The starting design is an 81-residue minibinder that lies against thiopurine S-methyltransferase from Pseudovibrio. Its fifth strand pairs with a target strand through backbone hydrogen bonds, while its fourth strand lays side chains across that target strand and a neighbouring helix.

Target sequence: MSTQDMDHRKQLHERLDKLEGASDGSWESRKSWFEQVYTSANGDTNEIPWAELKPKEPLAKWLEANNGQGRTALDVGCGLGDNANALHMAGWKTSAFDVAPSAIKWATSRFPAGEVEFRCADLMNPPQDWVGKFDLVYECYTLQAVSSELRKSFVKPLKSLVAPGGTLIILTRYCEEDEDASGPPWPLTNSELSMFCDDNFEQSVRYTYTLHKEDGRTIPHIWLELKRKA

Starting binder: MAEERFVLEFGERGEEVIIVTREDDRWTIALYRRDKDGNLTPRPRLDFPDDEDFEVTFTNPDGQKLRIRVIDGRLSTEYLR

In silico complex, binder last:
Amino acid sequence: MSTQDMDHRKQLHERLDKLEGASDGSWESRKSWFEQVYTSANGDTNEIPWAELKPKEPLAKWLEANNGQGRTALDVGCGLGDNANALHMAGWKTSAFDVAPSAIKWATSRFPAGEVEFRCADLMNPPQDWVGKFDLVYECYTLQAVSSELRKSFVKPLKSLVAPGGTLIILTRYCEEDEDASGPPWPLTNSELSMFCDDNFEQSVRYTYTLHKEDGRTIPHIWLELKRKA
Amino acid sequence: MAEERFVLEFGERGEEVIIVTREDDRWTIALYRRDKDGNLTPRPRLDFPDDEDFEVTFTNPDGQKLRIRVIDGRLSTEYLR
Repeated sequence: MSTQDMDHRKQLHERLDKLEGASDGSWESRKSWFEQVYTSANGDTNEIPWAELKPKEPLAKWLEANNGQGRTALDVGCGLGDNANALHMAGWKTSAFDVAPSAIKWATSRFPAGEVEFRCADLMNPPQDWVGKFDLVYECYTLQAVSSELRKSFVKPLKSLVAPGGTLIILTRYCEEDEDASGPPWPLTNSELSMFCDDNFEQSVRYTYTLHKEDGRTIPHIWLELKRKA
Repeated sequence: MAEERFVLEFGERGEEVIIVTREDDRWTIALYRRDKDGNLTPRPRLDFPDDEDFEVTFTNPDGQKLRIRVIDGRLSTEYLR
């Protein structure tokens, strides 16, 4: 990332932080803010602060060993569609959703072959036809985009999308229990992640790693895989 | 550069297998699960350039932790707990 790109991202974050809903805990205001980010970008991906225009590297590496072979996958909070497209390219029959209608319109225009099913949907009230449907549910960075109070409300709906015998993957920023995590994004704690575990959802893989940003920051991340009982 | 390969196991039955490889200027950390017949099922893989420092910590369901760290091209591993 060049020095000019870093200056642009700083100015972009400052501008977006002034929009209503930028740090508000209300789900309605957060949804509105996400839509405003996409509409205000006016088709320019450089105006979307989280747009990397490539799949997350841990997902890309996971997919090298985990071809879908026609099994079903869901990308939660898909944004511009890069992770969803990666799932599709690796043989998964892929659906993807985001709460922002403009994100879905944009993702569809980027990947127009019609091979990923992009839908505008709200994780708080997922489509009934998706309950128990997916052999793989991939969540990346959506939980960290809402406050800890709202996260509690997403646990049951997110788990409900996983088919019996299926897998839930959560990739997110991570912090210790007693850290003051100003946001957004708000890193998840071990206690928050444990809310996904129960008799029907067992941890199969868990690791943490650190991303080193060009501005010198180090950002801990966690990859958590849970297997739903058959 | 010659391939270097390290096999690490943890879990009460050695069911968590991690293979760390240094090849072609990269470190690869590949996690596998060993089944009752000894077969390895692939899990996530991580890749890092061999000229960068990194640290990854795996935690199994029993809460046991394995830290894999490369500092100045030198691999160290530590079972935490």

All structures and binding effects here are computational predictions, with no experimental measurements behind them. Each variant is built on the best design so far, called the baseline, and compared with it.

The binder's Thr59 rests against target Arg206 and makes backbone hydrogen bonds to it and Gln203, while binder Arg74 has no lasting target contact. Is substituting threonine 59 to glutamate and arginine 74 to lysine a downgrade?

Prediction: No, essentially a lateral move, so the baseline stays. Glu59 keeps those contacts and adds a salt bridge to Arg206, and Lys74 stays clear of the target. An exposed charge pair may only repay the cost of shedding water.

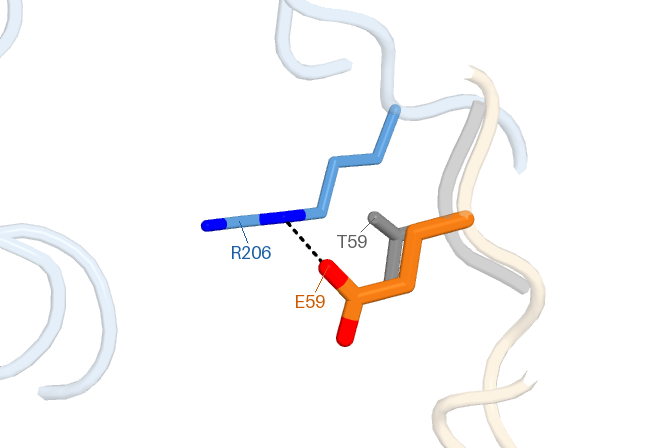
Threonine 59 to glutamate beside target Arg206, with the old side chain gray, the new one orange and target residues blue. Throughout, dashed lines are the polar contacts of just the one model drawn; the text follows the consensus of the predictions, so the two can differ.

The binder's Glu55, on the fifth strand, only grazes target Thr208, Tyr209 and Thr210. Does glutamate 55 to glycine hurt or help binding?

Prediction: It hurts. Gly55 grazes the same residues, so contacts do not explain the loss. Glycine's flexibility may loosen the pairing strand.

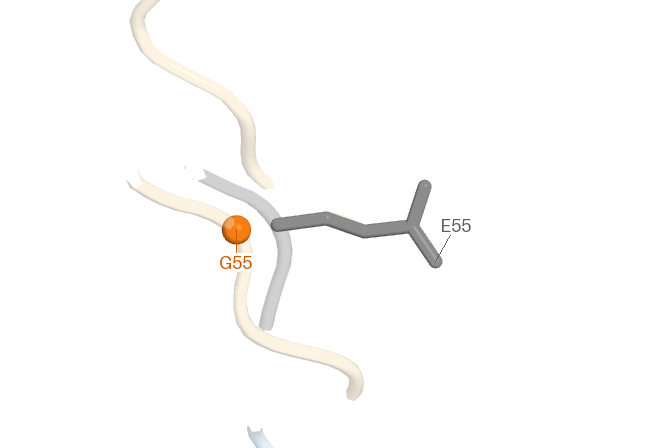
Glutamate 55 to glycine, with no target residue near enough to draw.

The binder's Leu46, on the fourth strand, lies against the ring of target Tyr207. Does leucine 46 to lysine reduce binding?

Prediction: Yes, it reduces it sharply, and the variant has no reliable modelled placement on the target. A likely reason is that lysine brings a charge into a spot suited to nonpolar packing.

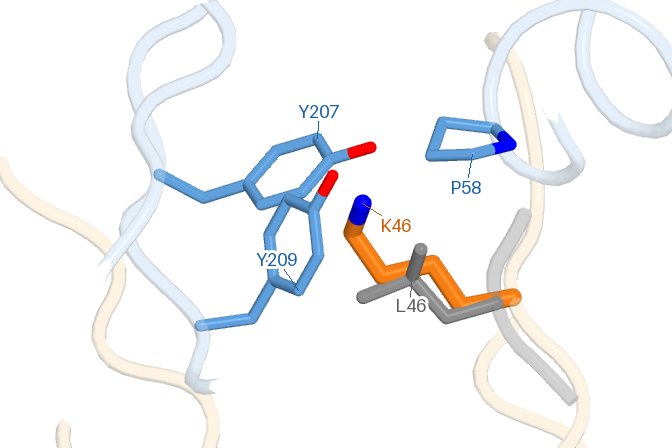
Leucine 46 to lysine, overlaid on the baseline's pose, with target Pro58, Tyr207 and Tyr209.

The binder's Phe58 meets the same target Tyr207 from the fifth strand. Which binds more strongly, the phenylalanine 58 to alanine variant or the baseline?

Prediction: The baseline. How the variant sits is uncertain, but a methyl group probably cannot replace the surface that a phenyl ring offers the tyrosine.

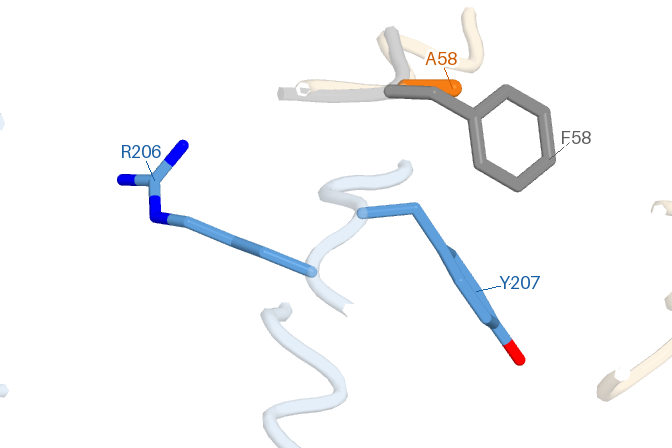
Phenylalanine 58 to alanine, with target Arg206 and Tyr207.

The binder's Arg45 faces the target helix, forming a salt bridge with Glu64 but lying near the like charge of Lys61. Does arginine 45 to tyrosine make a better, worse or equivalent binder?

Prediction: A better binder, and it becomes the baseline. Tyr45 lies against both residues and hydrogen-bonds to Glu64. In this setting, a neutral ring may relieve repulsion while keeping a polar link to the helix.

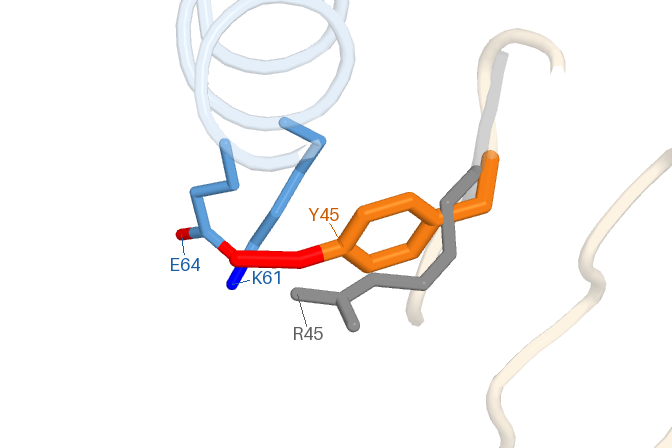
Arginine 45 to tyrosine, with target Lys61 and Glu64.

The binder's Tyr45 now touches target Lys61 and Glu64, and Leu46 still meets Tyr207. Is tyrosine 45 to aspartate, together with leucine 46 to valine, likely to strengthen binding?

Prediction: No, it probably weakens it. Asp45 touches only Lys61, Val46 keeps Tyr207, and binder Leu31 and Pro44 lose target Val205. Both new side chains are smaller and may cover less surface, but their effects cannot be separated.

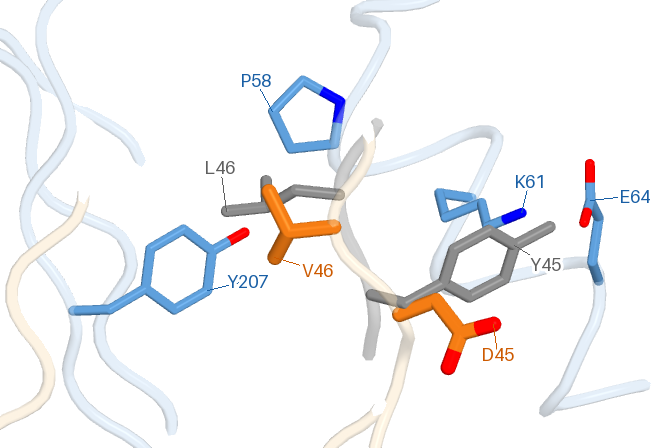
Tyrosine 45 to aspartate and leucine 46 to valine, with target Pro58, Lys61, Glu64 and Tyr207.

The binder's Phe54, on the fifth strand, only brushes target His212. Should phenylalanine 54 to alanine be considered a downgrade?

Prediction: Yes, a large one. Ala54 brushes Leu211 and His212, and binder Leu46 gains target Tyr209. However, Tyr45 no longer leans on target Glu64, and Thr59 loses its backbone hydrogen bond to target Gln203. These distant changes suggest that the ring supports the binder's own shape.

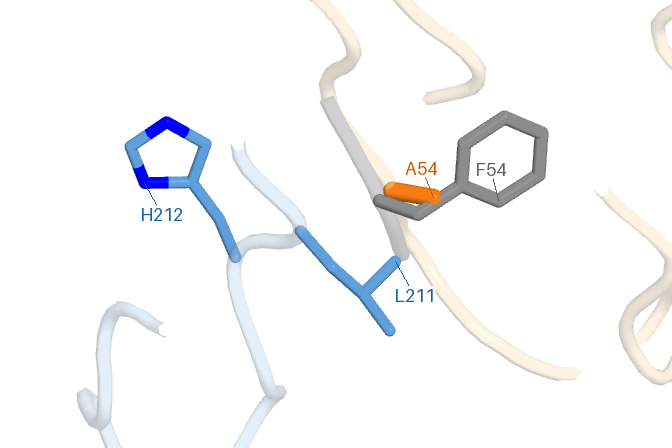
Phenylalanine 54 to alanine, with the baseline binder overlaid on the variant's pose, near target Leu211 and His212.

The binder's Pro44, on the fourth strand, sits against target Trp62, Val205 and Glu225. Does proline 44 to alanine hurt or help?

Prediction: It helps greatly, and this variant becomes the baseline. Ala44 meets Tyr207 instead, while binder Leu31 loses target Val205 and Tyr45 loses its contacts with target Glu64. The gain despite these losses may come from the backbone: proline lacks an amide hydrogen and fits strands poorly, so alanine could let this strand settle.

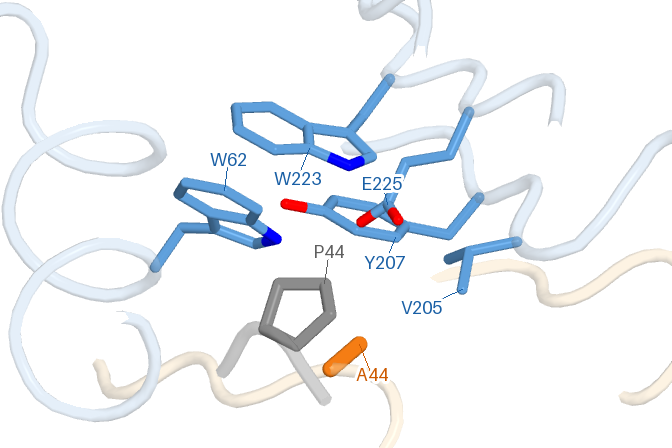
Proline 44 to alanine, with target Trp62, Val205, Tyr207, Trp223 and Glu225.

The binder's Leu46 contacts target Tyr207, and its Asp47 forms a salt bridge with target Lys61 near the like-charged Glu57. Does leucine 46 to phenylalanine, with aspartate 47 to proline, reduce binding?

Prediction: Yes, by a wide margin, and the binder shifts on the target. Phe46 still meets Tyr207, Pro47 touches Glu57 with no salt bridge to Lys61, and binder Val56 gains target Tyr209. The lost charge pair, a proline in the strand or the bulkier ring could each contribute.

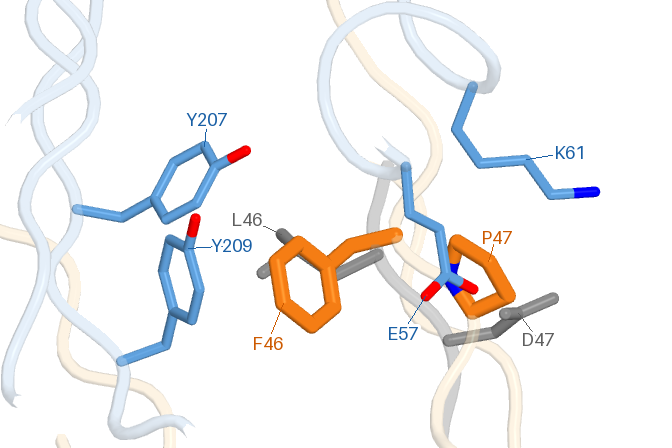
Leucine 46 to phenylalanine and aspartate 47 to proline, with target Glu57, Lys61, Tyr207 and Tyr209.

The binder's Phe58 still rests on target Tyr207. Which ranks higher for binding, phenylalanine 58 to leucine or the baseline?

Prediction: The baseline, by far. Leu58 also touches Tyr207, so the loss is not a matter of a missing contact. Taken with the alanine variant, this suggests that the site needs the size or flat shape of an aromatic ring.

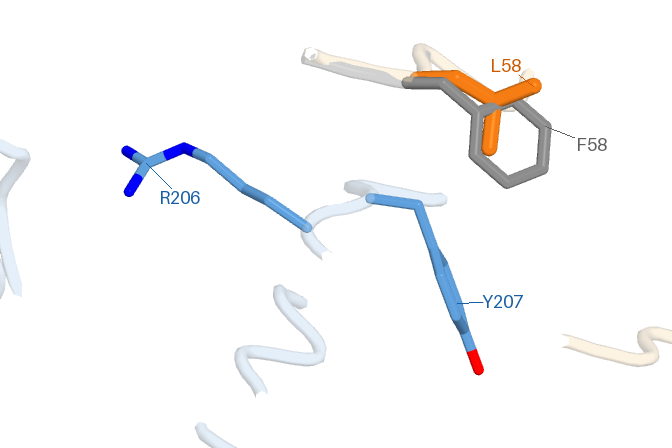
Phenylalanine 58 to leucine, with target Arg206 and Tyr207.

On the fourth strand, the binder's Arg43 lies against target Val205 and Leu46 against Tyr207. Is the binder better, worse or equivalent with arginine 43 to glutamate and leucine 46 to valine?

Prediction: Worse. Both contacts persist, binder Arg26 gains a salt bridge to target Glu57, and binder Phe48 reaches target Tyr209, so contacts offer little explanation. Both variants carrying Val46 fare worse, hinting that valine is too short, though it never appears alone.

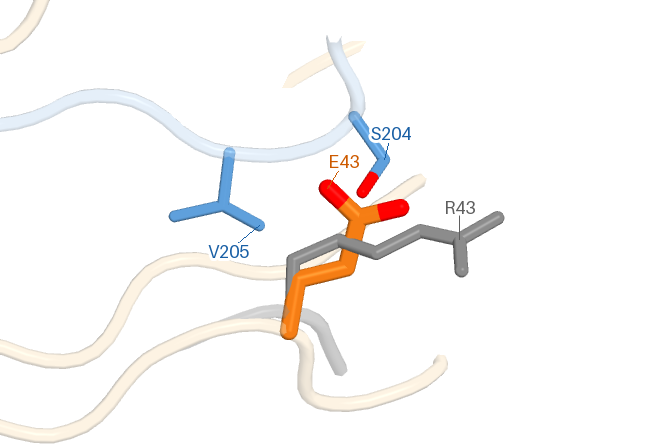
Arginine 43 to glutamate, with target Ser204 and Val205.

The binder's Gly14 sits in a loop with no lasting target contact, and its Tyr45 now only grazes target Lys61. Is glycine 14 to asparagine, with tyrosine 45 to arginine, likely to strengthen binding?

Prediction: Yes, likely, and both substitutions enter the baseline. Asn14 stays off the target, while the restored Arg45 lies against Lys61 despite their like charges. Tyrosine's earlier advantage may have depended on the Glu64 contacts lost when Ala44 arrived. Neither substitution can be credited alone.

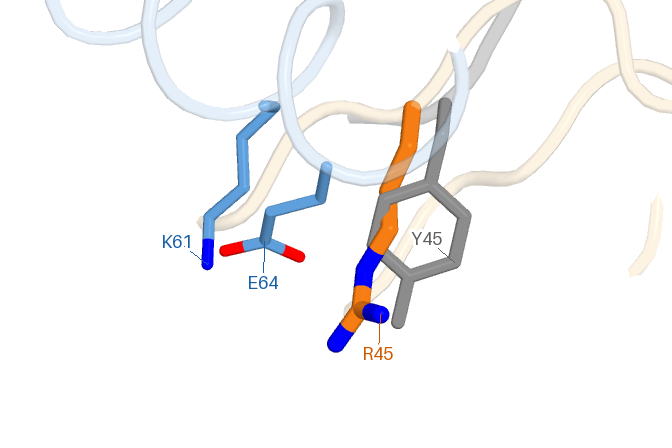
Tyrosine 45 to arginine, with target Lys61 and Glu64.

The binder's Glu16, on the second strand, makes no consistent target contact. Is glutamate 16 to glutamine a downgrade?

Prediction: No, a lateral move that is not carried forward. Gln16 also stays off the target, which probably explains the tolerance. Elsewhere, binder Leu31, Pro42 and Arg43 gain contacts with target Val205, Ala65 and Ser204 respectively, without evident benefit.

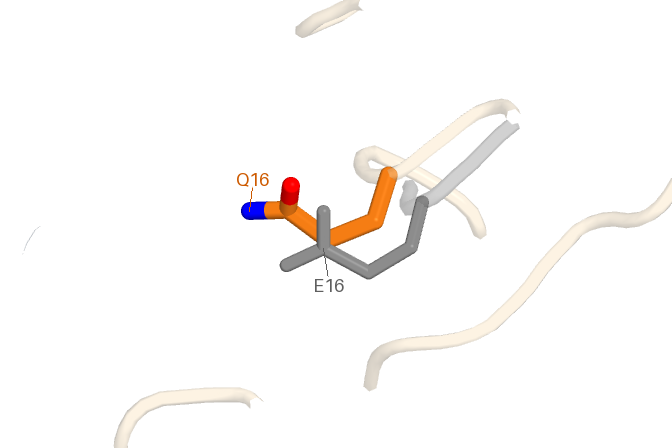
Glutamate 16 to glutamine, with no target residue within drawing range.

The binder's Glu55 now shares a backbone hydrogen bond with target Thr210, and Phe58 lies on Tyr207. Does glutamate 55 to aspartate, with phenylalanine 58 to glutamine, hurt or help?

Prediction: It hurts badly. Asp55 loses that bond, and Gln58 only skims Arg206 and Tyr207. Binder Leu46 loses target Tyr209, and new contacts from binder Arg26, Arg43 and Val56 do not compensate. Losing the ring fits the earlier results at position 58, but aspartate, a poor strand former, may share the blame.

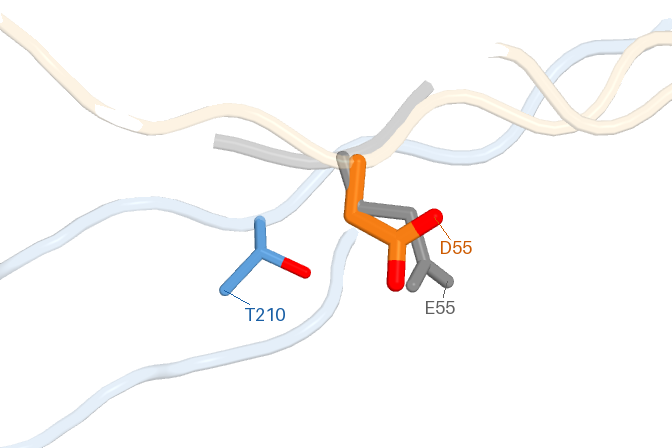
Glutamate 55 to aspartate, with target Thr210.

The binder's Thr59 still leans on target Arg206, with backbone hydrogen bonds to it and Gln203. Does threonine 59 to glutamate, on its own, reduce binding?

Prediction: No, binding holds, and the baseline is unchanged. Glu59 again keeps these contacts and adds a salt bridge to Arg206. The backbone bonds, which either residue supplies, seem to matter more than the charge.

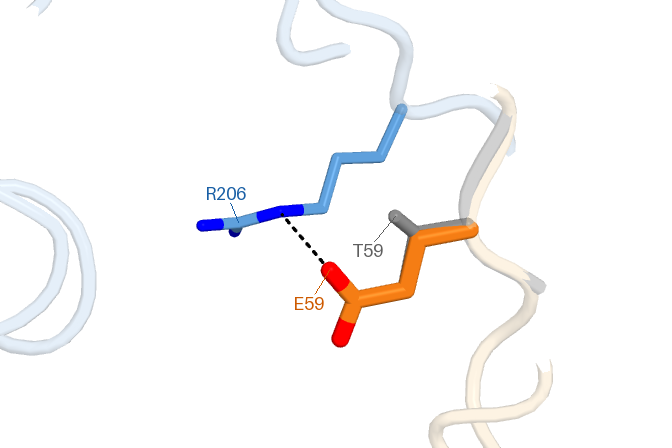
Threonine 59 to glutamate, with target Arg206.

The binder's Pro61, in a loop after the fifth strand, lightly touches target Gln203. Which binds more strongly, proline 61 to alanine or the baseline?

Prediction: Neither; they look equivalent, and proline stays. Ala61 makes the same faint contact, suggesting that this peripheral position asks little of its side chain.

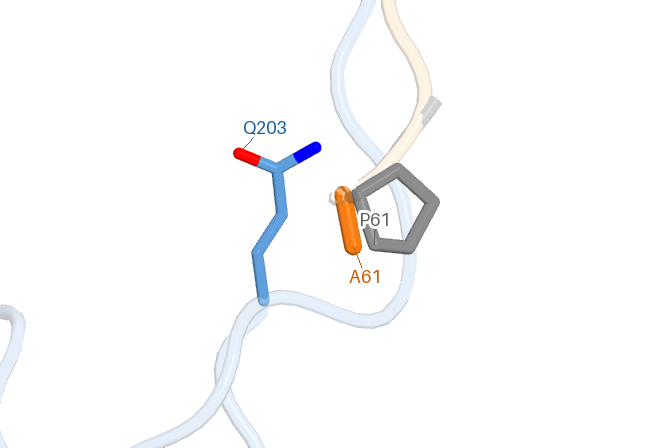
Proline 61 to alanine, with target Gln203.

The best design overall carries proline 44 to alanine and glycine 14 to asparagine, with position 45 back at arginine. It is predicted to bind far better than the starting design, through a confidently modelled interface.

Final binder: MAEERFVLEFGERNEEVIIVTREDDRWTIALYRRDKDGNLTPRARLDFPDDEDFEVTFTNPDGQKLRIRVIDGRLSTEYLR

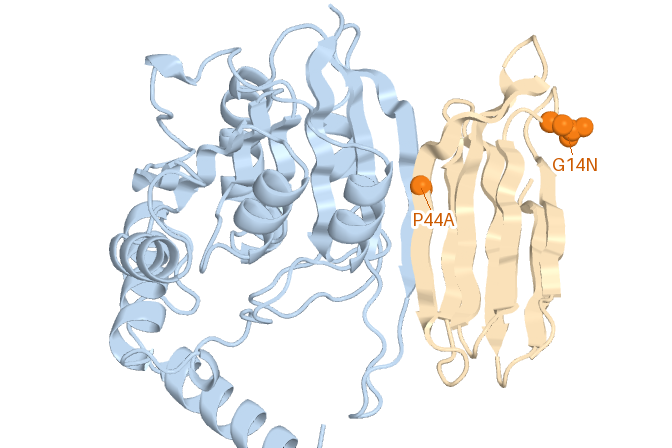
The whole final complex, with the target pale blue, the binder pale orange and side chains that differ from the start as orange spheres.

The predictions favor a binder that pairs with the target's strand, with the backbones of binder Glu55, Thr57 and Thr59 bonded to target Thr210, Thr208 and Arg206. They also favor a nonpolar cluster around target Tyr207: a small alanine at binder position 44, a leucine at 46 that also reaches Tyr209, and a phenylalanine at 58. Beside this cluster, binder Asp47 offers a negative charge to target Lys61. Phe54 is worth keeping despite its slight contact, and the choice between tyrosine and arginine at 45 appears to depend on the rest of the design.

The predictions argue against proline at 44, lysine at 46, glycine at 55 and removing the rings at 54 or 58. Valine or phenylalanine at 46 and proline at 47 are also suspect, though each comes only in combination. An added salt bridge to target Arg206 brings no predicted gain.